# Substitutions in an antibody Fv against UPF0125 protein M622_14205

The target is UPF0125 protein M622_14205 from Pseudomonadota.

Target sequence: MAAAIQVEVVYALPQRQEIVTVTLPEGATVRQAVEASGLLQKFPDIELDGANKLGVFAKLSKADTVLRDRDRVEIYRPLIADPKAVRKKRADDGKLMKKGGGPVEESV

Starting heavy and light chains, each numbered sequentially: VH: QVQLVQSGAEVKKPGASVKVSCKASGYTFDGYSINWMRQAPGQGLEWMGWIKTYYGLTTYADKFQGRVTFTLDTSISTAYMELSRLRSDDTAVYYCAREGIQLDEPQGMDIWGQGTLVTVSS VL: DVVMTQSPLSLPVTLGQPASISCRSSQSLLDDFGITDLHWYLQKPGQSPQLLIYEVSNRASGVPDRFSGSGSGTDFTLKISRVEAEDVGVYYCMQALEHPRTFGQGTKLEIK

Structure prediction before any mutation:
């Protein structure tokens, strides 16, 4: 019996969520789920290797992350940060918390 | 100055619903996600889920799926948790806590509300 | 669900002496980005929890440097180099790698 998984793919827009359920072979990745969902065709501005970060159950994920049955893949629209507000927040916070690891695709 | 203020204690009967509010002040509300936790009397912490405020995206622990709903009123910087079909073992203090919304920034729930006691008794 | 196991569950300590709390996870907490998603919280008596340590070893804002965290994979430790009266409370580890997020059972630190 070929193992299959069923996952949801969500694109959260300001006033609605686009949710698609896909069936994929066991071992499928986040990218494969997004590609199978049809959301890239429906929303051509999505940039999987660019401005749109990806998550699984609201935790940041890489496109090559392997999925499990009943996972929910999320496509995040870019944050639109006010540059003045970002500079103020960093000045107010100082260096109180720092990232333990690097950004996406850096080695440990 | 940065704080989360929750609504007051509630007493409910089994089968009812409760809606707890969590009002943020002193920071940019949609720059942080809101987590919800609960703590039964004399027990440890239990994570219920979170809402990504900017995205409006909810994530629920499977245990609460179908009974809990997280919502927002961004005009007043407030998050809500509604728990339905209450049982006596839902008696707990309920907490909201903020966490940085950008997933590539340091994580951790750095500001918590004061807690809201919900008592469910027949 | 990832099970988080703390030991000891009760920790009486003499003022000024060191304290050590163990936290073990049922699976590795290392994520795709090389970050280990393990955090520590303190709940002082009658208070809400507060963040102590994030991502294994980073102290949160305002946390004294007598607190330190270490560990990797499945085994983590919180240490207090010299316990003070204000350190009394329940310490929780929490994993943030897997859905759902889960806490350890808590370690109650008391002054003996």
């Amino acid at each position: 019996m070929a193992a299959a998984i069923q996952v949801e793919v969500v694109y959260a827009l300001p006033q609605r969520q686009e949710i698609v359920t896909v069936t994929l072979p066991e071992g499928a990745t986040v990218r494969q789920a997004v590609e199978a969902s049809g959301l890239l065709q429906k929303f051509p501005d999505i940039e999987l290797d660019g401005a749109n970060k990806l998550g699984v159950f609201a935790k940041l994920s890489k496109a090559d992350t392997v999925l499990r049955d009943r996972d929910r893949v999320e496509i995040y629209r870019p944050l639109i940060a006010d540059p003045k507000a970002v500079r103020k927040k960093r000045a107010d916070d100082g260096k109180l918390m720092k990232k333990g690891g690097g950004p996406v695709e850096e080695s440990v | 100055q940065v704080q989360l203020v929750q609504s007051g204690a509630e007493v409910k009967k089994p089968g009812a619903s409760v809606k707890v509010s969590c009002k943020a002040s002193g920071y940019t509300f949609d720059g942080y996600s809101i987590n919800w936790m609960r703590q039964a009397p004399g027990q440890g912490l239990e994570w219920m889920g979170w809402i990504k405020t900017y995205y409006g995206l909810t994530t629920y622990a499977d245990k609460f799926q179908g009974r809990v709903t997280f919502t927002l009123d961004t005009s007043i910087s407030t998050a809500y948790m509604e728990l339905s079909r209450l049982r006596s073992d839902d008696t707990a203090v309920y907490y909201c806590a903020r966490e940085g919304i950008q997933l590539d920034e340091p994580q951790g729930m750095d500001i918590w509300g004061q807690g809201t006691l919900v008592t469910v008794s027949s | 669900d990832v099970v988080m196991t703390q030991s000891p569950l009760s920790l009486p300590v003499t003022l000024g002496q060191p304290a050590s709390i163990s936290c073990r996870s049922s699976q590795s907490l290392l994520d795709d980005f090389g970050i280990t998603d393990l955090h520590w919280y303190l709940q002082k008596p009658g208070q809400s929890p507060q963040l102590l340590i994030y991502e294994v070893s980073n102290r949160a804002s305002g946390v004294p440097d007598r607190f330190s965290g270490s560990g990797s994979g499945t085994d983590f430790t919180l240490k207090i180099s010299r316990v003070e009266a204000e350190d009394v409370g329940v310490y929780y580890c929490m994993q943030a790698l897997e859905h759902p997020r889960t806490f350890g059972q808590g370690t109650k630190l008391e002054i003996k």

All structures here are computed, and every binding outcome is inferred from them without measurement.

## Variant 1

Heavy Y55→F + heavy D104→Y + light F33→E is predicted to diminish binding. Without its hydroxyl, heavy F55 still lies against target Y76 and R77 but cannot hydrogen-bond to the R77 backbone. Heavy Y104 loses the salt bridge to target K53, and light E33 trades aromatic packing along target L60, S61 and K62 for a salt bridge to K62. The pose shifts, and no single substitution can be blamed. The starting design remains the parent.

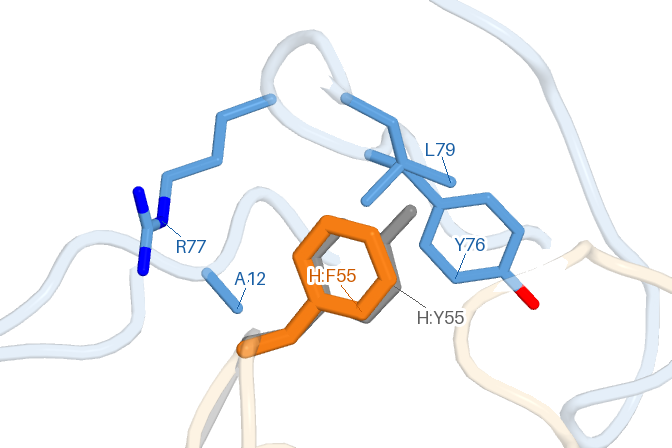
Heavy Y55→F, with the old side chain gray, the new one orange and target A12, Y76, R77 and L79 blue. Here and below, any dashes link polar atoms that lie close in one sampled model; only those that persist from model to model count as bonds in the text.

## Variant 2

Heavy D104→G leaves predicted binding about the same. Glycine removes this CDR-H3 residue's salt bridge to target K53, which suggests the pair is dispensable. Salt bridges often yield little, because both charges must shed water to meet. The parent is kept.

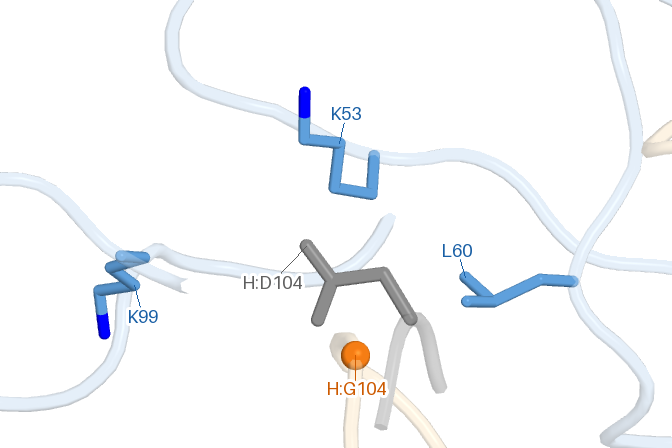
Heavy D104→G with target K53, L60 and K99.

## Variant 3

With heavy D104→E + light G34→D, predicted binding is essentially unchanged. The longer acid still pairs with target K53, while light position 34, in CDR-L1, makes no stable contact as either residue. Neither substitution is retained.

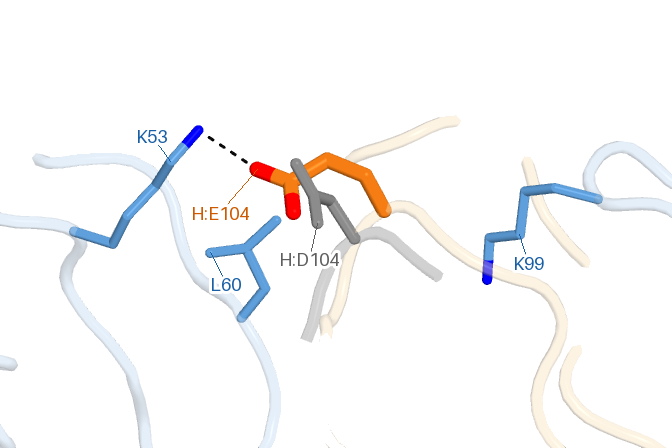
Heavy D104→E with target K53, L60 and K99.

## Variant 4

Heavy L57→R is predicted to diminish binding sharply. In the parent, this CDR-H2 leucine rests against target Q17, E74 and Y76. The variant cannot be placed reliably, so its contacts are unknown. Although target E74 offers an opposite charge, arginine may be too long here or be repelled by nearby target R72.

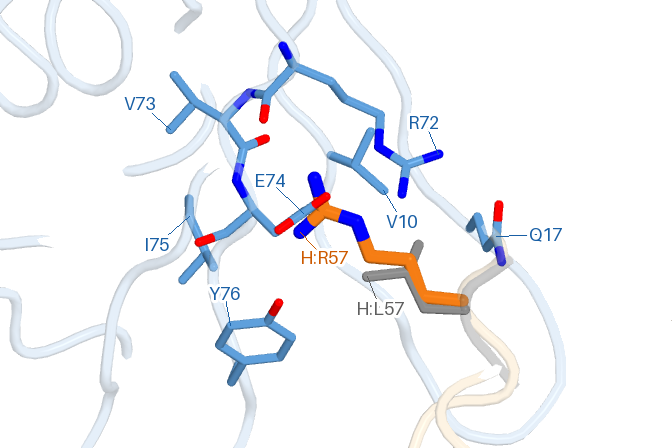
Heavy L57→R overlaid on the parent's pose, with target Q17, R72, E74 and Y76.

## Variant 5

Predicted binding diminishes with heavy T58→W. This CDR-H2 position keeps its backbone hydrogen bond to target R72, and the indole adds packing against target Q17. The pose shifts, and contacts with target M97 and K98 drop away. Variant 2 tolerates those same losses, so the contacts alone do not explain the decline.

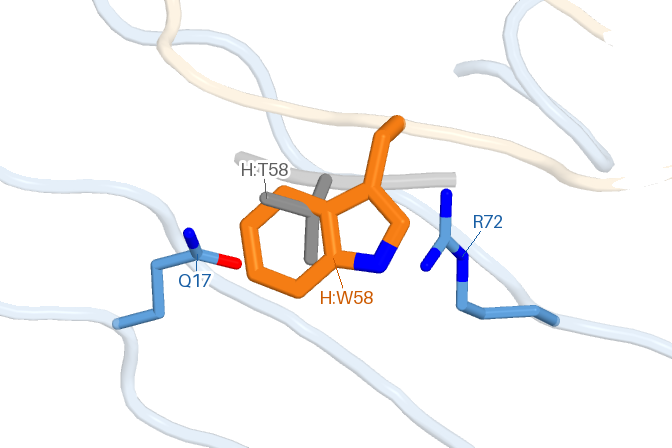
Heavy T58→W with target Q17 and R72.

## Variant 6

Heavy K52→L is predicted to boost binding. The CDR-H2 lysine touches target A58 and hydrogen-bonds to its backbone, whereas leucine keeps only the packing. A plausible reading is that the bond does not repay the cost of partly burying a positive charge against a lysine- and arginine-rich surface.

Elsewhere, heavy Y27, heavy D110 and light D31 gain packing against target D93, M97 and K59, respectively, while heavy L57 leaves target Y76. This variant becomes the parent.

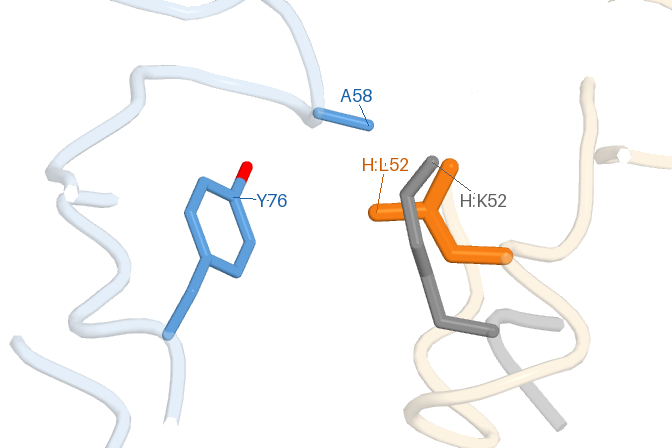
Heavy K52→L with target A58 and Y76.

## Variant 7

Heavy I34→M + heavy Y55→L + heavy D110→A diminishes predicted binding relative to the new parent. Heavy L55 contacts target A12, Y76 and R77 but lacks tyrosine's hydrogen bond to the R77 backbone. Heavy A110, in CDR-H3, no longer reaches target M97, and heavy position 34 has no lasting contact either way. As the pose shifts, CDR-H1 also loses contacts with target K89 and D93. Any of these changes could contribute.

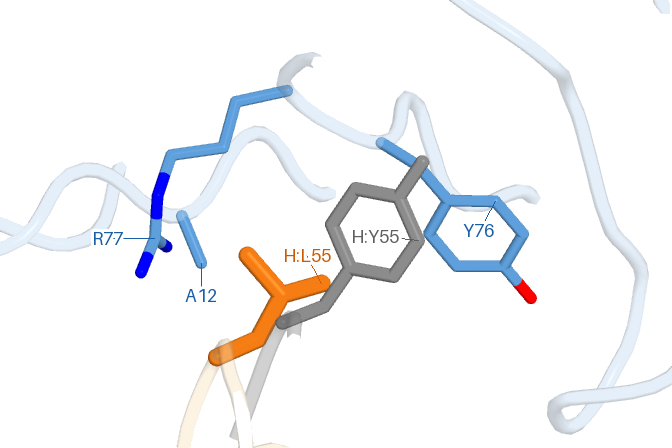
Heavy Y55→L with target A12, Y76 and R77.

## Variant 8

Heavy Y27→R + heavy L57→R + heavy R98→L is expected to diminish binding greatly. In the parent, heavy Y27 meets target D93, heavy L57 meets target R72 and E74, and heavy R98 has no consistent target partner. No trustworthy pose emerges for the variant. Given variant 4, heavy R57 may be enough to explain this, leaving the other substitutions' effects unknown.

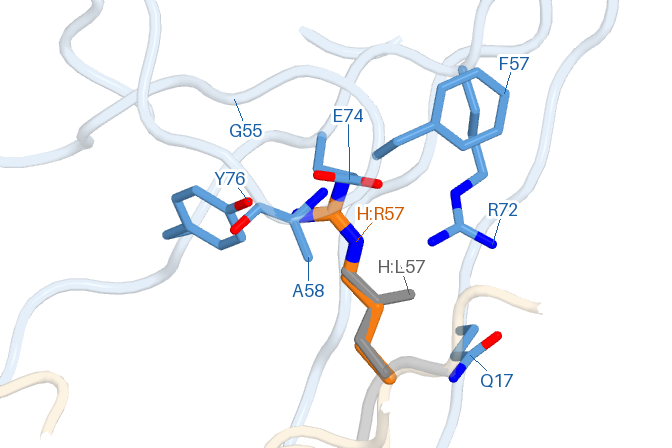
Heavy L57→R superimposed on the parent's pose, with target Q17, F57, R72, E74 and Y76.

## Variant 9

Together, heavy Q102→E + heavy I111→L + light D32→E boost predicted binding. In CDR-L1, light E32 keeps aspartate's contacts with target K62 and T65, and adds hydrogen bonds to target S61 and the K62 backbone. It also approaches the like-charged target D64. In CDR-H3, heavy E102 lies against target L79 as glutamine does, and heavy position 111 still makes no stable contact.

The longer reach of light E32 may help, as may the added negative charge of heavy E102, but their effects are not separated. All three substitutions enter the parent.

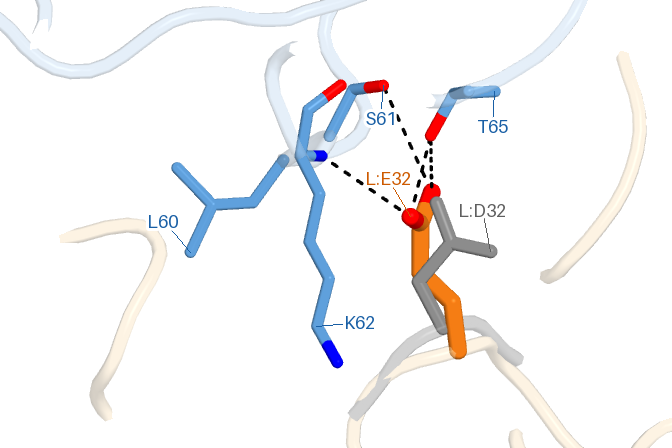
Light D32→E with target L60, S61, K62 and T65.

## Variant 10

Light F33→H + light E98→I is predicted to diminish binding severely. Where phenylalanine spans target L60, S61 and K62, the smaller, more polar histidine touches only K62. In CDR-L3, isoleucine still meets target R68 but cannot form glutamate's salt bridge. The pose moves, and CDR-H3 loses contacts with target K53, Y76 and L79. Either substitution, or both, could be responsible.

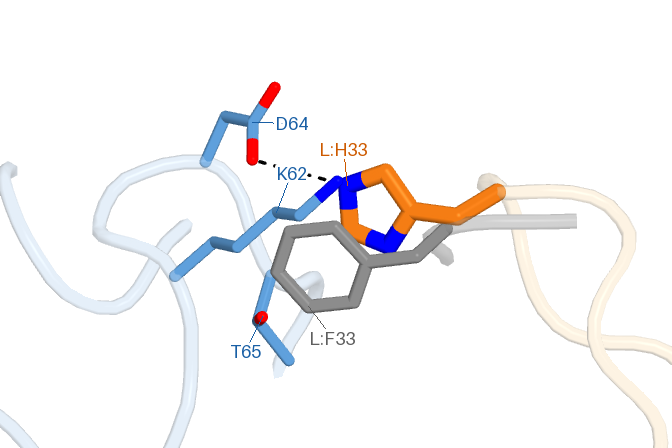
Light F33→H, with the parent overlaid on the new pose beside target K62, D64 and T65.

## Variant 11

With heavy Y55→V + heavy E105→W + light R59→N, modelled binding diminishes steeply. Heavy V55 contacts target A12 and R77 but gives up both the packing against target Y76 and the bond to the R77 backbone. Heavy E105 and light R59 only graze the target, and their replacements hold no stable contact. In the shifted pose, heavy L52 also leaves target A58.

Phenylalanine, leucine and valine at heavy 55 all lose the same hydrogen bond. That pattern suggests tyrosine matters, though each comes with other substitutions.

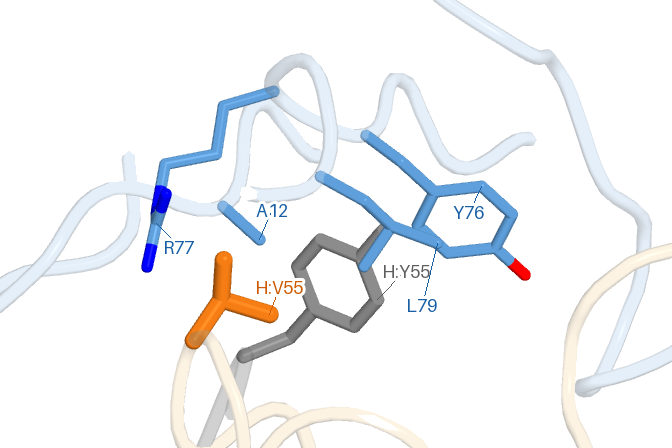
Heavy Y55→V with target A12, Y76, R77 and L79.

## Variant 12

Heavy E102→L is predicted to diminish binding. Both side chains touch target L79, so a hydrophobic neighbor does not by itself call for leucine. The pose shifts, parting heavy L103 from target Y76 and heavy D104 from target K53. Glutamate's charge or polarity may help position CDR-H3 against this basic surface, and it stays in the parent.

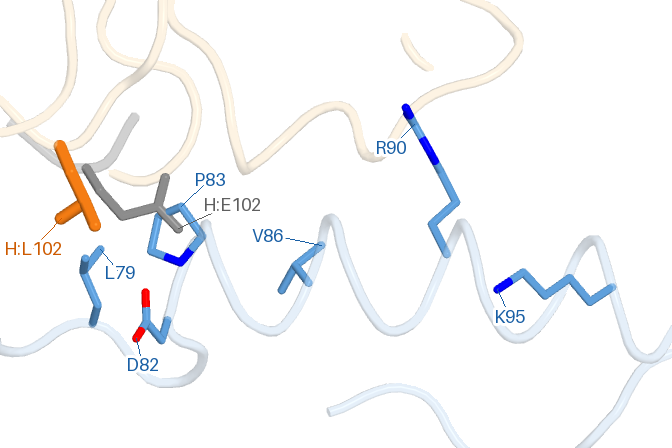
Heavy E102→L with target L79, P83, V86, R90 and K95.

## Variant 13

Heavy D30→T + heavy T58→P brings a predicted boost in binding. Heavy position 30, in CDR-H1, has no stable contact before or after, and heavy P58 preserves the backbone hydrogen bond to target R72. The pose shifts, however: heavy L52 gains target Y76, the heavy T53 backbone bonds to target Q15, and heavy Y54 meets target P14 while releasing target R77 and P78.

Proline restricts the backbone and may favor this seating of CDR-H2, although heavy T30 could also contribute. Both are carried forward.

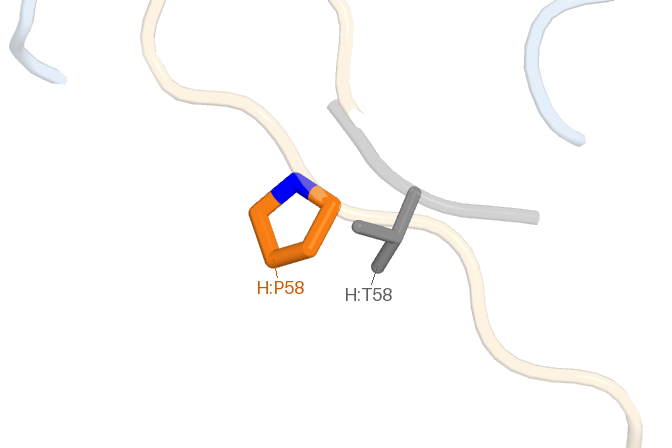
Heavy T58→P, with no target residue near enough to be drawn.

## Variant 14

Heavy G26→R + heavy G31→L makes little difference to predicted binding. Neither CDR-H1 glycine has a stable contact, whereas heavy R26 brushes target K88 and heavy L31 settles against target L79 and K89. The pose shifts, and heavy Y55 and E102 lose their own packing against target L79, so gains and losses may cancel. The parent stands.

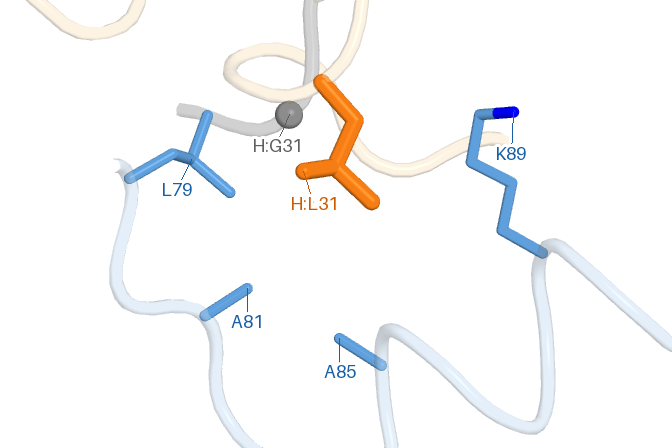
Heavy G31→L with target L79, A81, A85 and K89.

## The final design and what the target favors

Variant 13 is the best design overall and is predicted to bind far better than the start. It carries heavy D30→T + heavy K52→L + heavy T58→P + heavy Q102→E + heavy I111→L + light D32→E.

Final sequences: VH: QVQLVQSGAEVKKPGASVKVSCKASGYTFTGYSINWMRQAPGQGLEWMGWILTYYGLPTYADKFQGRVTFTLDTSISTAYMELSRLRSDDTAVYYCAREGIELDEPQGMDLWGQGTLVTVSS VL: DVVMTQSPLSLPVTLGQPASISCRSSQSLLDEFGITDLHWYLQKPGQSPQLLIYEVSNRASGVPDRFSGSGSGTDFTLKISRVEAEDVGVYYCMQALEHPRTFGQGTKLEIK

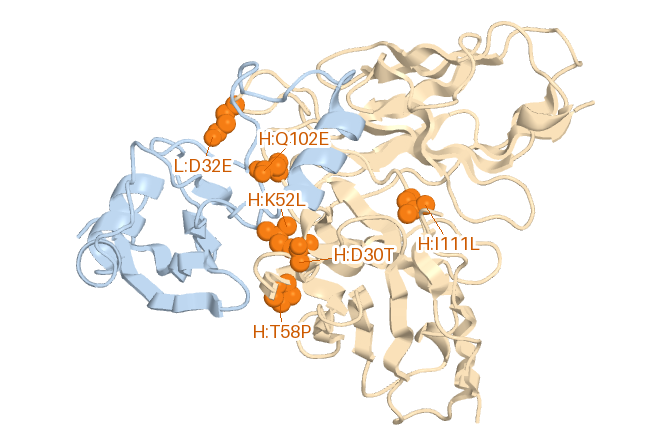
The final complex, with the target pale blue, the binder pale orange and side chains that differ from the start as orange spheres.

In CDR-H2, the predictions favor uncharged packing residues and hydrogen bonds to the target backbone. Heavy L52, against target A58 and Y76, is the only gain traced to a single substitution. Heavy Y54 and Y55 bond to the backbone of target I80 and R77, respectively, while their own backbones engage the target Q15–Q17 stretch. Leucine suits heavy 57, and proline fits heavy 58.

Elsewhere, they favor acids facing the target's basic residues. In the final model, heavy E102 and D104 pair with target K53, heavy E105 with target K89, light D31 and D37 with target K59 and K99, and light E98 with target R68. Of these, heavy 104 tolerates glycine or glutamate in the starting design. Along target L60–T65, the preferred pairing is a hydrogen-bonding glutamate at light 32 and a nonpolar aromatic ring at light 33.

The predictions argue most directly against arginine at heavy 57, tryptophan at heavy 58 and leucine at heavy 102. With less certainty, because the substitutions come in groups, they also discourage replacing heavy Y55, light F33 or light E98.